Nanobody mutations against an HTH cro/C1-type domain

The target was an HTH cro/C1-type domain-containing protein from Eubacteriales.

Target sequence: MVQRYHKIQMQRLYEAHPELQYLPAAVHRIARKREMPITSIIAASGLSSSGFYAAMRNCEDFRRLPNLGTFFSLSDALGVSPEKLLSEMRVLAAEDSGQNKAIN

Starting nanobody, numbered sequentially rather than by an antibody scheme: QVQLQESGGGLVQPGGSLRLSCAASGSTYDINEMGWYRQAPGKQRELVAAIMEGGYTDYADSVKGRFTISRDNAKNTVYLQMNSLKPEDTAVYYCTAIIYVTVRRYWGQGTQVTVSS

Co-folded model of the target and the binder:
């Protein structure tokens, strides 16, 4: 019963805020633009490799969000403000929606 | 652009094994994730297993200990070794690949796995 309420709440959150699923894409796109290897981002973030990839995977199946500490650690590692990281997630959500407006 | 070609599905008895393969072609970018989802009739598509380019693996609870995902990055190919198969594993299995920098997820056409006496 508790797991069902958590899953329903997570689905509603991602539906209301579709940008949340684009954290992996935002991290990778910013890293590529700044010519930073992902291994460097992981090291700079202070996350374990498994912690980093778990955060990426959780977004793909809408299982849970990274906590604010993780979010800030990623922005710090990328050398961008949290506002810039969030803005990139929103840009990517808009771009993806425009490309996949009739998703089957 | 990216094409996914699945193989290895079929009919097997309970307790049996199958090995699925999926080769990706046509990608000019690193493929950040490859994996398998499945869908049984009347059910939602669900994760089976995923593997990230760094080797991190993620399994559905229902398949942990029975299924093993692996990846050959040089061939852009993902494998799913399915052991101790149960009738509940009967589904169409879809290969998937994600390229984060282009915000693209690709799906194969699916391969049928049927576990029946």

All structures and binding effects here are computed predictions that only experiments could confirm.

The first mutant carried R105N in CDR3, where the binder's Arg105 had formed a salt bridge with target Glu60 while lying near the like-charged target Arg57. Predicted binding was unchanged, and the starting design remained the current lead. Asn105 rested against target Lys101 instead. Losing an attraction and a repulsion together may have evened out.

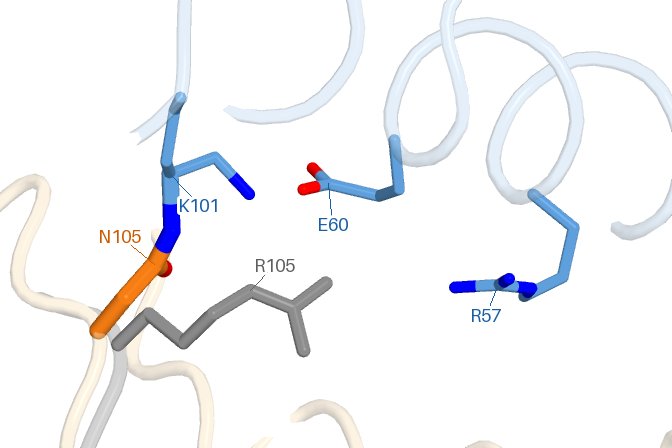
R105N near target Arg57, Glu60 and Lys101, with the old side chain gray, the new one orange and target residues blue. Only one of the repeated predictions is pictured each time, with dashes for its possible hydrogen bonds; some don't hold up in repeat predictions, and the text doesn't count them.

Y29K+D58Q altered CDR1 and CDR2. Binder Tyr29 had packed on target Arg32, and binder Asp58 had made salt bridges with target Arg57 and Arg63. The pair was predicted to diminish binding sharply. Lys29 found no stable partner, while Gln58 hydrogen-bonded to target Arg57 and the Tyr53 backbone. Binder Glu33, Ala50 and Met52 all stopped packing on Arg57. Both mutations made the binder more positive opposite arginines, a plausible cost, though their effects could not be separated.

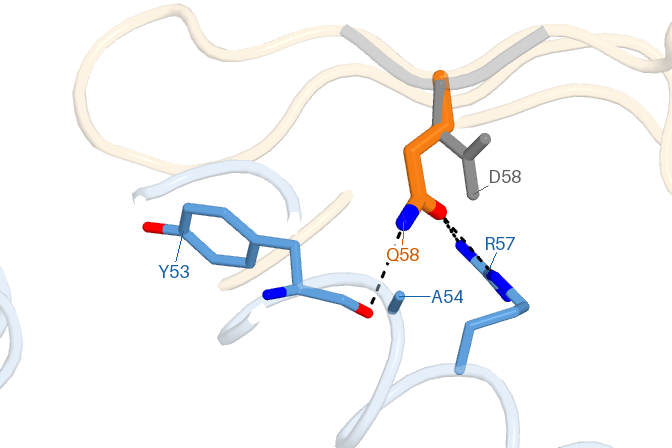
D58Q with target Tyr53, Ala54 and Arg57, the old binder overlaid on the new pose.

R104P replaced a CDR3 arginine that only grazed target Gln99. This mutant underperformed badly in silico, and no reliable pose emerged. Since so little contact was at stake, proline probably disturbed the loop by restricting its backbone and removing an amide hydrogen.

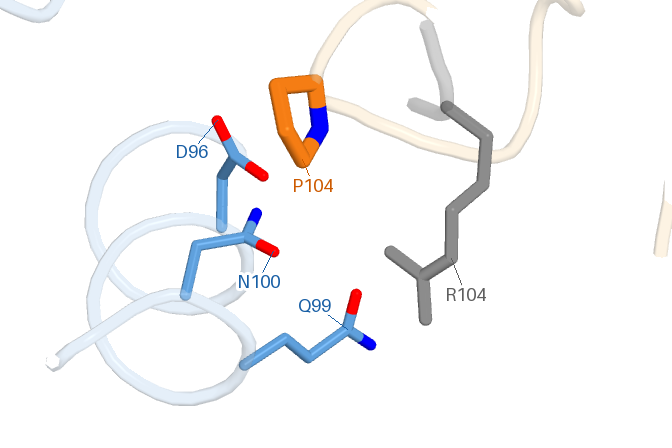
R104P overlaid on the earlier pose, near target Asp96, Gln99 and Asn100.

In CDR1, N32L changed an asparagine that lightly touched target His28. Predicted binding was reduced. Leu32 packed on His28, but the pose shifted: binder Glu53 gained a salt bridge to target Arg32, while binder Tyr29, Glu33 and Tyr37 lost contacts with target Arg32, Arg57 and Asp61, respectively. The new contacts apparently did not repay those given up.

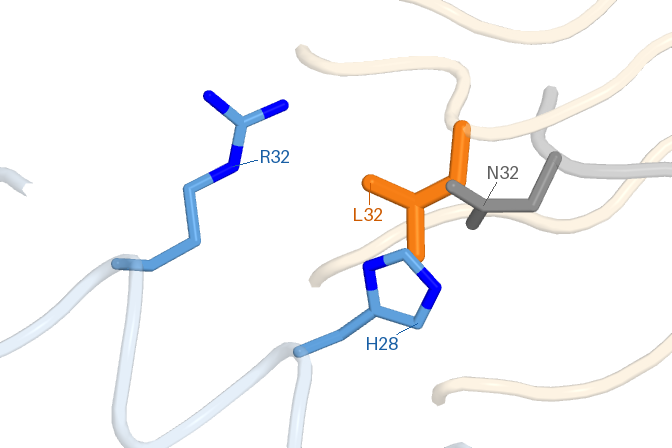
N32L beside target His28 and Arg32.

G54D added a side chain in CDR2, where glycine had just brushed target Tyr53. The mutation was predicted to diminish binding greatly. Asp54 touched target Thr39 and hydrogen-bonded to Tyr53, but binder Glu33 and Ala50 no longer packed on target Arg57, and the hydrogen bond from binder Tyr37 to target Asp61 disappeared. Accommodating the short carboxylate may have pulled the binder out of position.

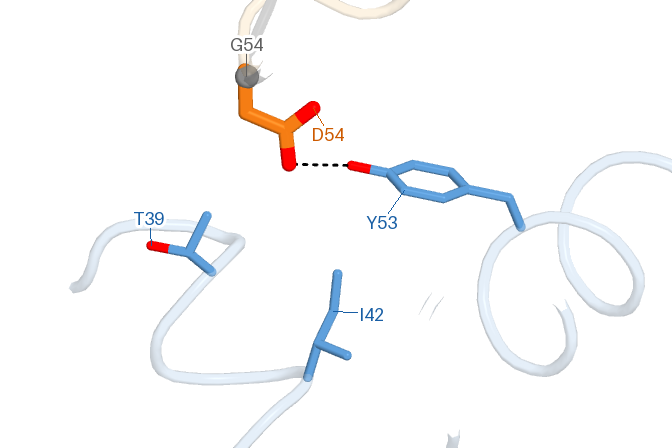
G54D with target Thr39, Ile42 and Tyr53, the old binder overlaid on the new pose.

G54K put lysine in place of the same glycine by target Tyr53. Predicted binding stayed about level, and the starting design was kept. Lys54 lay against Tyr53 without displacing other contacts. There was evidently room for a flexible side chain, so aspartate's charge or shape was the likelier problem.

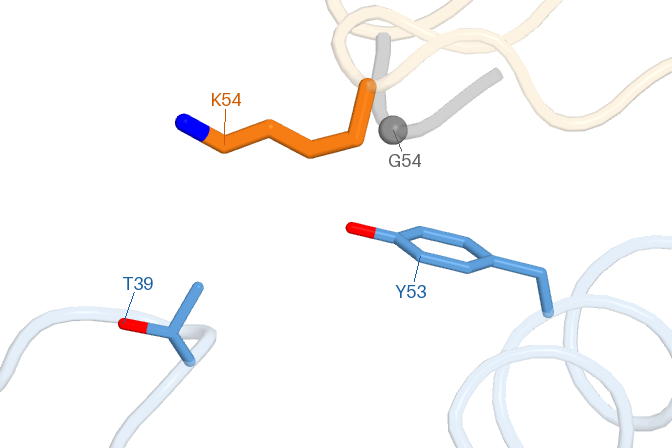
G54K near target Thr39 and Tyr53.

N32Q+D58E lengthened two binder residues, Asn32 at the edge of target His28 and Asp58, which bridged target Arg57 and Arg63. Predicted binding was much reduced. Gln32 made only glancing contacts, and Glu58 kept the salt bridge to Arg57 but not to Arg63. Packing on target Arg32 and Arg57 also thinned. Aspartate's shorter reach may suit the arginine pair, although Gln32 could share the blame.

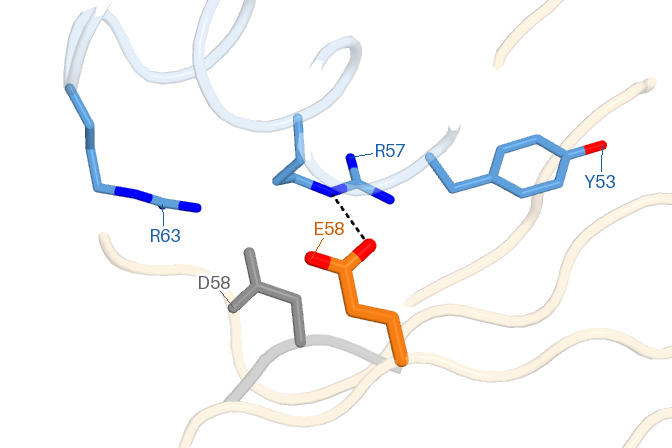
D58E with target Tyr53, Arg57 and Arg63.

Y29F+R104K combined two conservative mutations, at the binder tyrosine lying on target Arg32 and the binder arginine skimming target Gln99. The mutant outperformed the starting design in silico and became the current lead. Phe29 still packed on Arg32, suggesting that the hydroxyl was dispensable, and Lys104 hydrogen-bonded to Gln99. Either mutation, or both, could have supplied the gain.

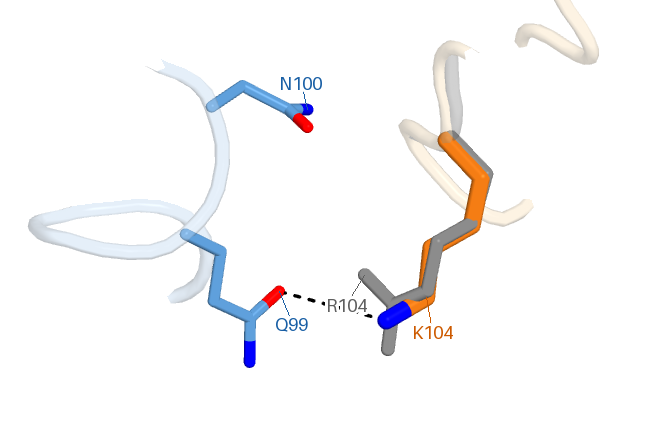
R104K beside target Gln99 and Asn100.

K104M exchanged the binder lysine bonded to target Gln99 for an uncharged chain of similar length. Predicted binding was essentially unchanged, and Lys104 stayed. Met104 made no lasting target contact, so the hydrogen bond probably contributed little.

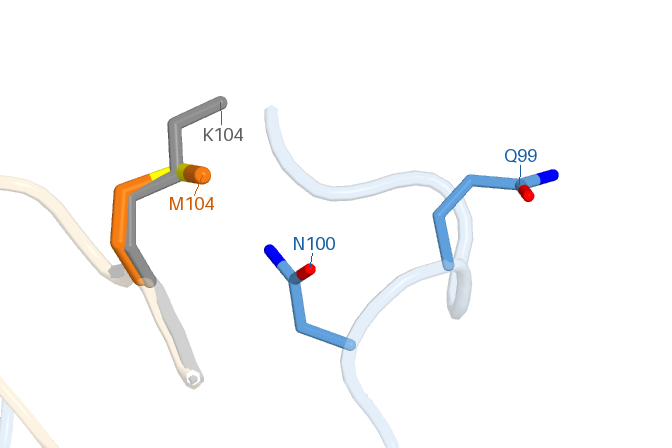
K104M beside target Gln99 and Asn100.

R105Y returned to the binder arginine paired with target Glu60. It was predicted to diminish binding severely, and the complex could not be modelled with confidence. Asparagine had given up the same salt bridge without penalty in the starting design, so tyrosine's rigid bulk was the more likely cause.

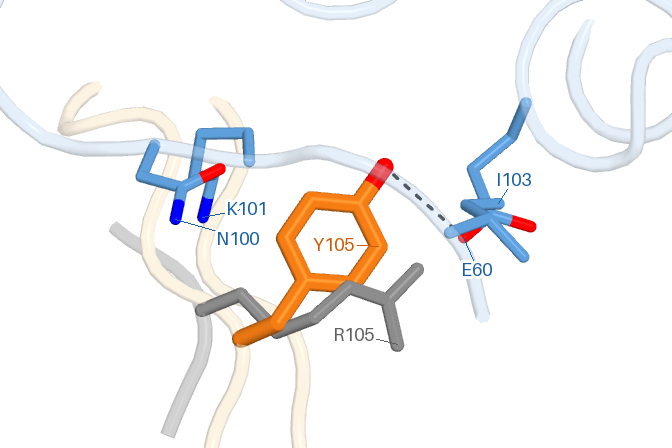
R105Y among target Glu60, Asn100, Lys101 and Ile103.

M52F+Y100W enlarged two binder side chains. Met52 in CDR2 had packed on target Tyr53 and Arg57, while Tyr100 in CDR3 lay against target Pro24, Ala25, His28 and Glu60, hydrogen-bonding to the glutamate. The mutant underperformed the current lead by a wide margin in silico. Both new rings kept the packing partners, but that hydrogen bond vanished, as did contacts from binder Phe29, Glu33 and Tyr37 to target Arg32, Arg57 and Asp61. One or both rings may have been too large for the original fit.

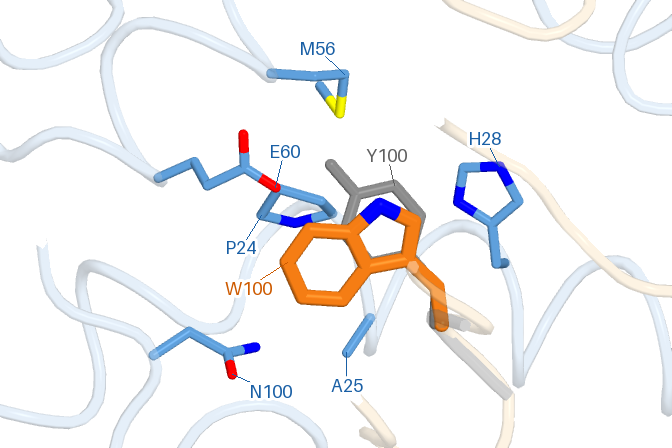
Y100W with target Pro24, Ala25, His28, Met56, Glu60 and Asn100.

F29S+Y56H shrank two binder aromatics, Phe29 on target Arg32 and the CDR2 residue Tyr56, which spanned target Ser50, Tyr53, Ala54 and Arg57. Predicted binding was reduced. Ser29 had no steady partner, and His56 reached only Ser50 and Tyr53. A new salt bridge from binder Asp30 to Arg32 seemingly could not offset the combined loss of packing.

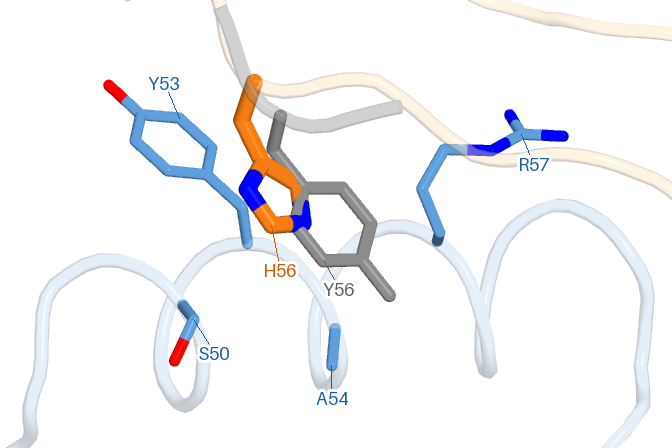
Y56H with target Ser50, Tyr53, Ala54 and Arg57.

I98R changed a CDR3 isoleucine that packed on target Glu60. This mutation was predicted to boost binding and was carried into the current lead. Arg98 preserved the packing and added a salt bridge, while binder Tyr37 gained a hydrogen bond to target Arg57. Giving the carboxylate a charged partner in place of a hydrocarbon probably explained the gain, even though binder Glu33 now sat near Glu60 too.

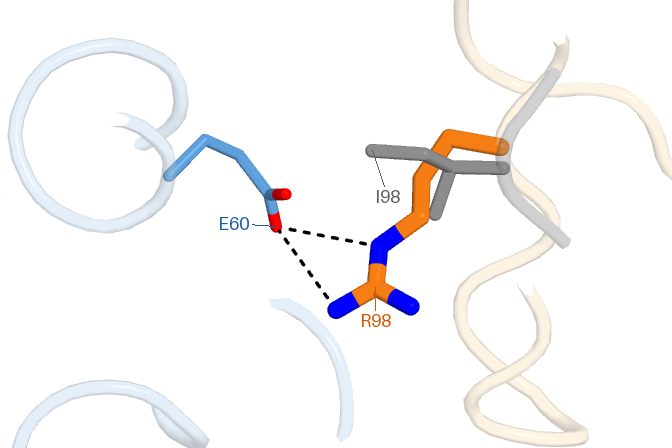
I98R opposite target Glu60.

V103N, also in CDR3, replaced a valine resting on target Tyr22, Leu92 and Asp96. Predicted binding was improved, and the mutant took over as the current lead. Asn103 kept the packing on Tyr22 and Leu92 and hydrogen-bonded to the Leu92 backbone. Binder Tyr100 hydrogen-bonded to target Glu60, while binder Tyr37 lost its bond to target Arg57. A small amide likely suited this partly polar site because it could both pack and bond.

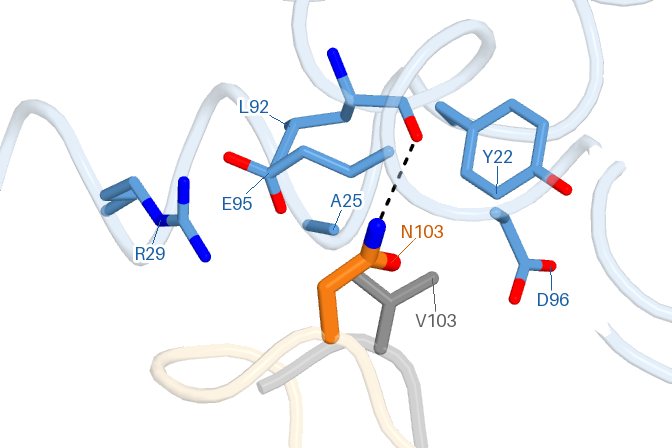
V103N among target Tyr22, Ala25, Arg29, Leu92, Glu95 and Asp96.

Y56P substituted proline for the binder ring covering target Ser50, Tyr53, Ala54 and Arg57. In silico, the mutant underperformed heavily. Pro56 touched only Tyr53, and binder Tyr37 and Arg98 stopped packing on target Asp61 and Glu60, respectively. As with histidine, reduced coverage of this helix was a likely cost, perhaps compounded here by backbone strain.

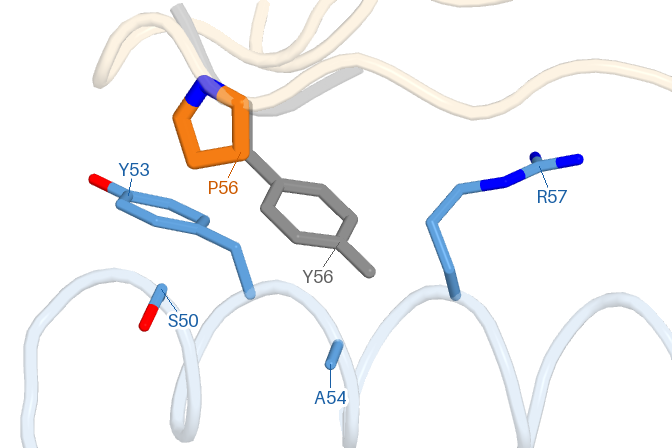
Y56P with target Ser50, Tyr53, Ala54 and Arg57.

Y100F removed the hydroxyl from binder Tyr100, which hydrogen-bonded to target Glu60 and packed on it along with Pro24, Ala25 and His28. Predicted binding was about the same, so tyrosine was retained. Phe100 kept the packing without the hydrogen bond, suggesting that the ring mattered more than the hydroxyl.

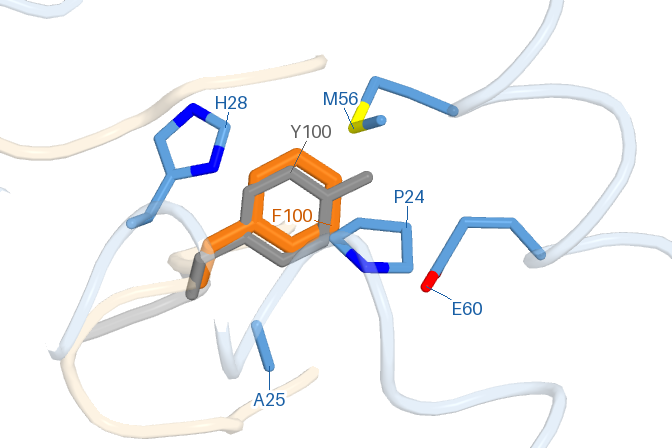
Y100F with target Pro24, Ala25, His28, Met56 and Glu60.

The best design overall carried Y29F+I98R+V103N+R104K, and its predicted binding was greatly improved over the start, with a confidently modelled interface.

Final sequence: QVQLQESGGGLVQPGGSLRLSCAASGSTFDINEMGWYRQAPGKQRELVAAIMEGGYTDYADSVKGRFTISRDNAKNTVYLQMNSLKPEDTAVYYCTARIYVTNKRYWGQGTQVTVSS

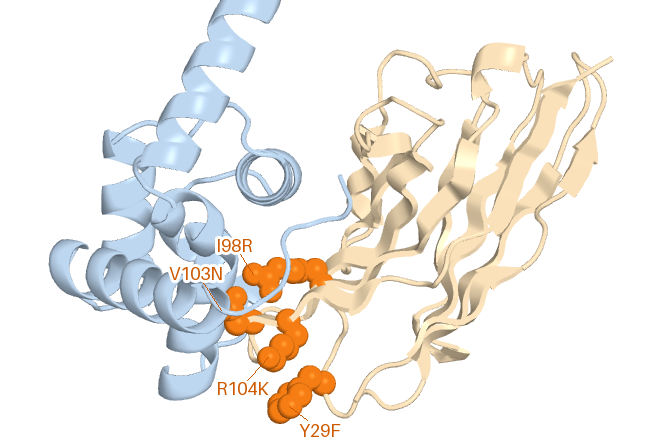
The final complex, with the target pale blue, the binder pale orange and side chains that differ from the start as orange spheres.

The predictions favored a binder that enclosed target Arg57, with Glu33 and Asp58 supplying salt bridges and Ala50, Met52 and Tyr56 supplying packing. Aspartate at binder position 58 also reached target Arg63, the broad ring at 56 covered the adjoining helix, and framework Tyr37 bonded to target Asp61. In CDR3, they favored arginine at 98 against target Glu60, tyrosine or phenylalanine at 100 against target Pro24, Ala25 and His28, and asparagine at 103 for the target Leu92 backbone. Binder Val101, never varied, held target Arg29 and Arg32. Phenylalanine at binder position 29 was less certain, since it was never tested alone and its Arg32 contact was absent from the final model.

The binder tolerated lysine at 54, methionine at 104 and asparagine at 105. The predictions argued against proline at 56 or 104, aspartate at 54, leucine at 32 and tyrosine at 105, and, on the weaker evidence of paired mutations, against replacing Asp58 or enlarging 52 and 100 together. Above all, they disfavored new contacts that came at the expense of packing around target Arg57.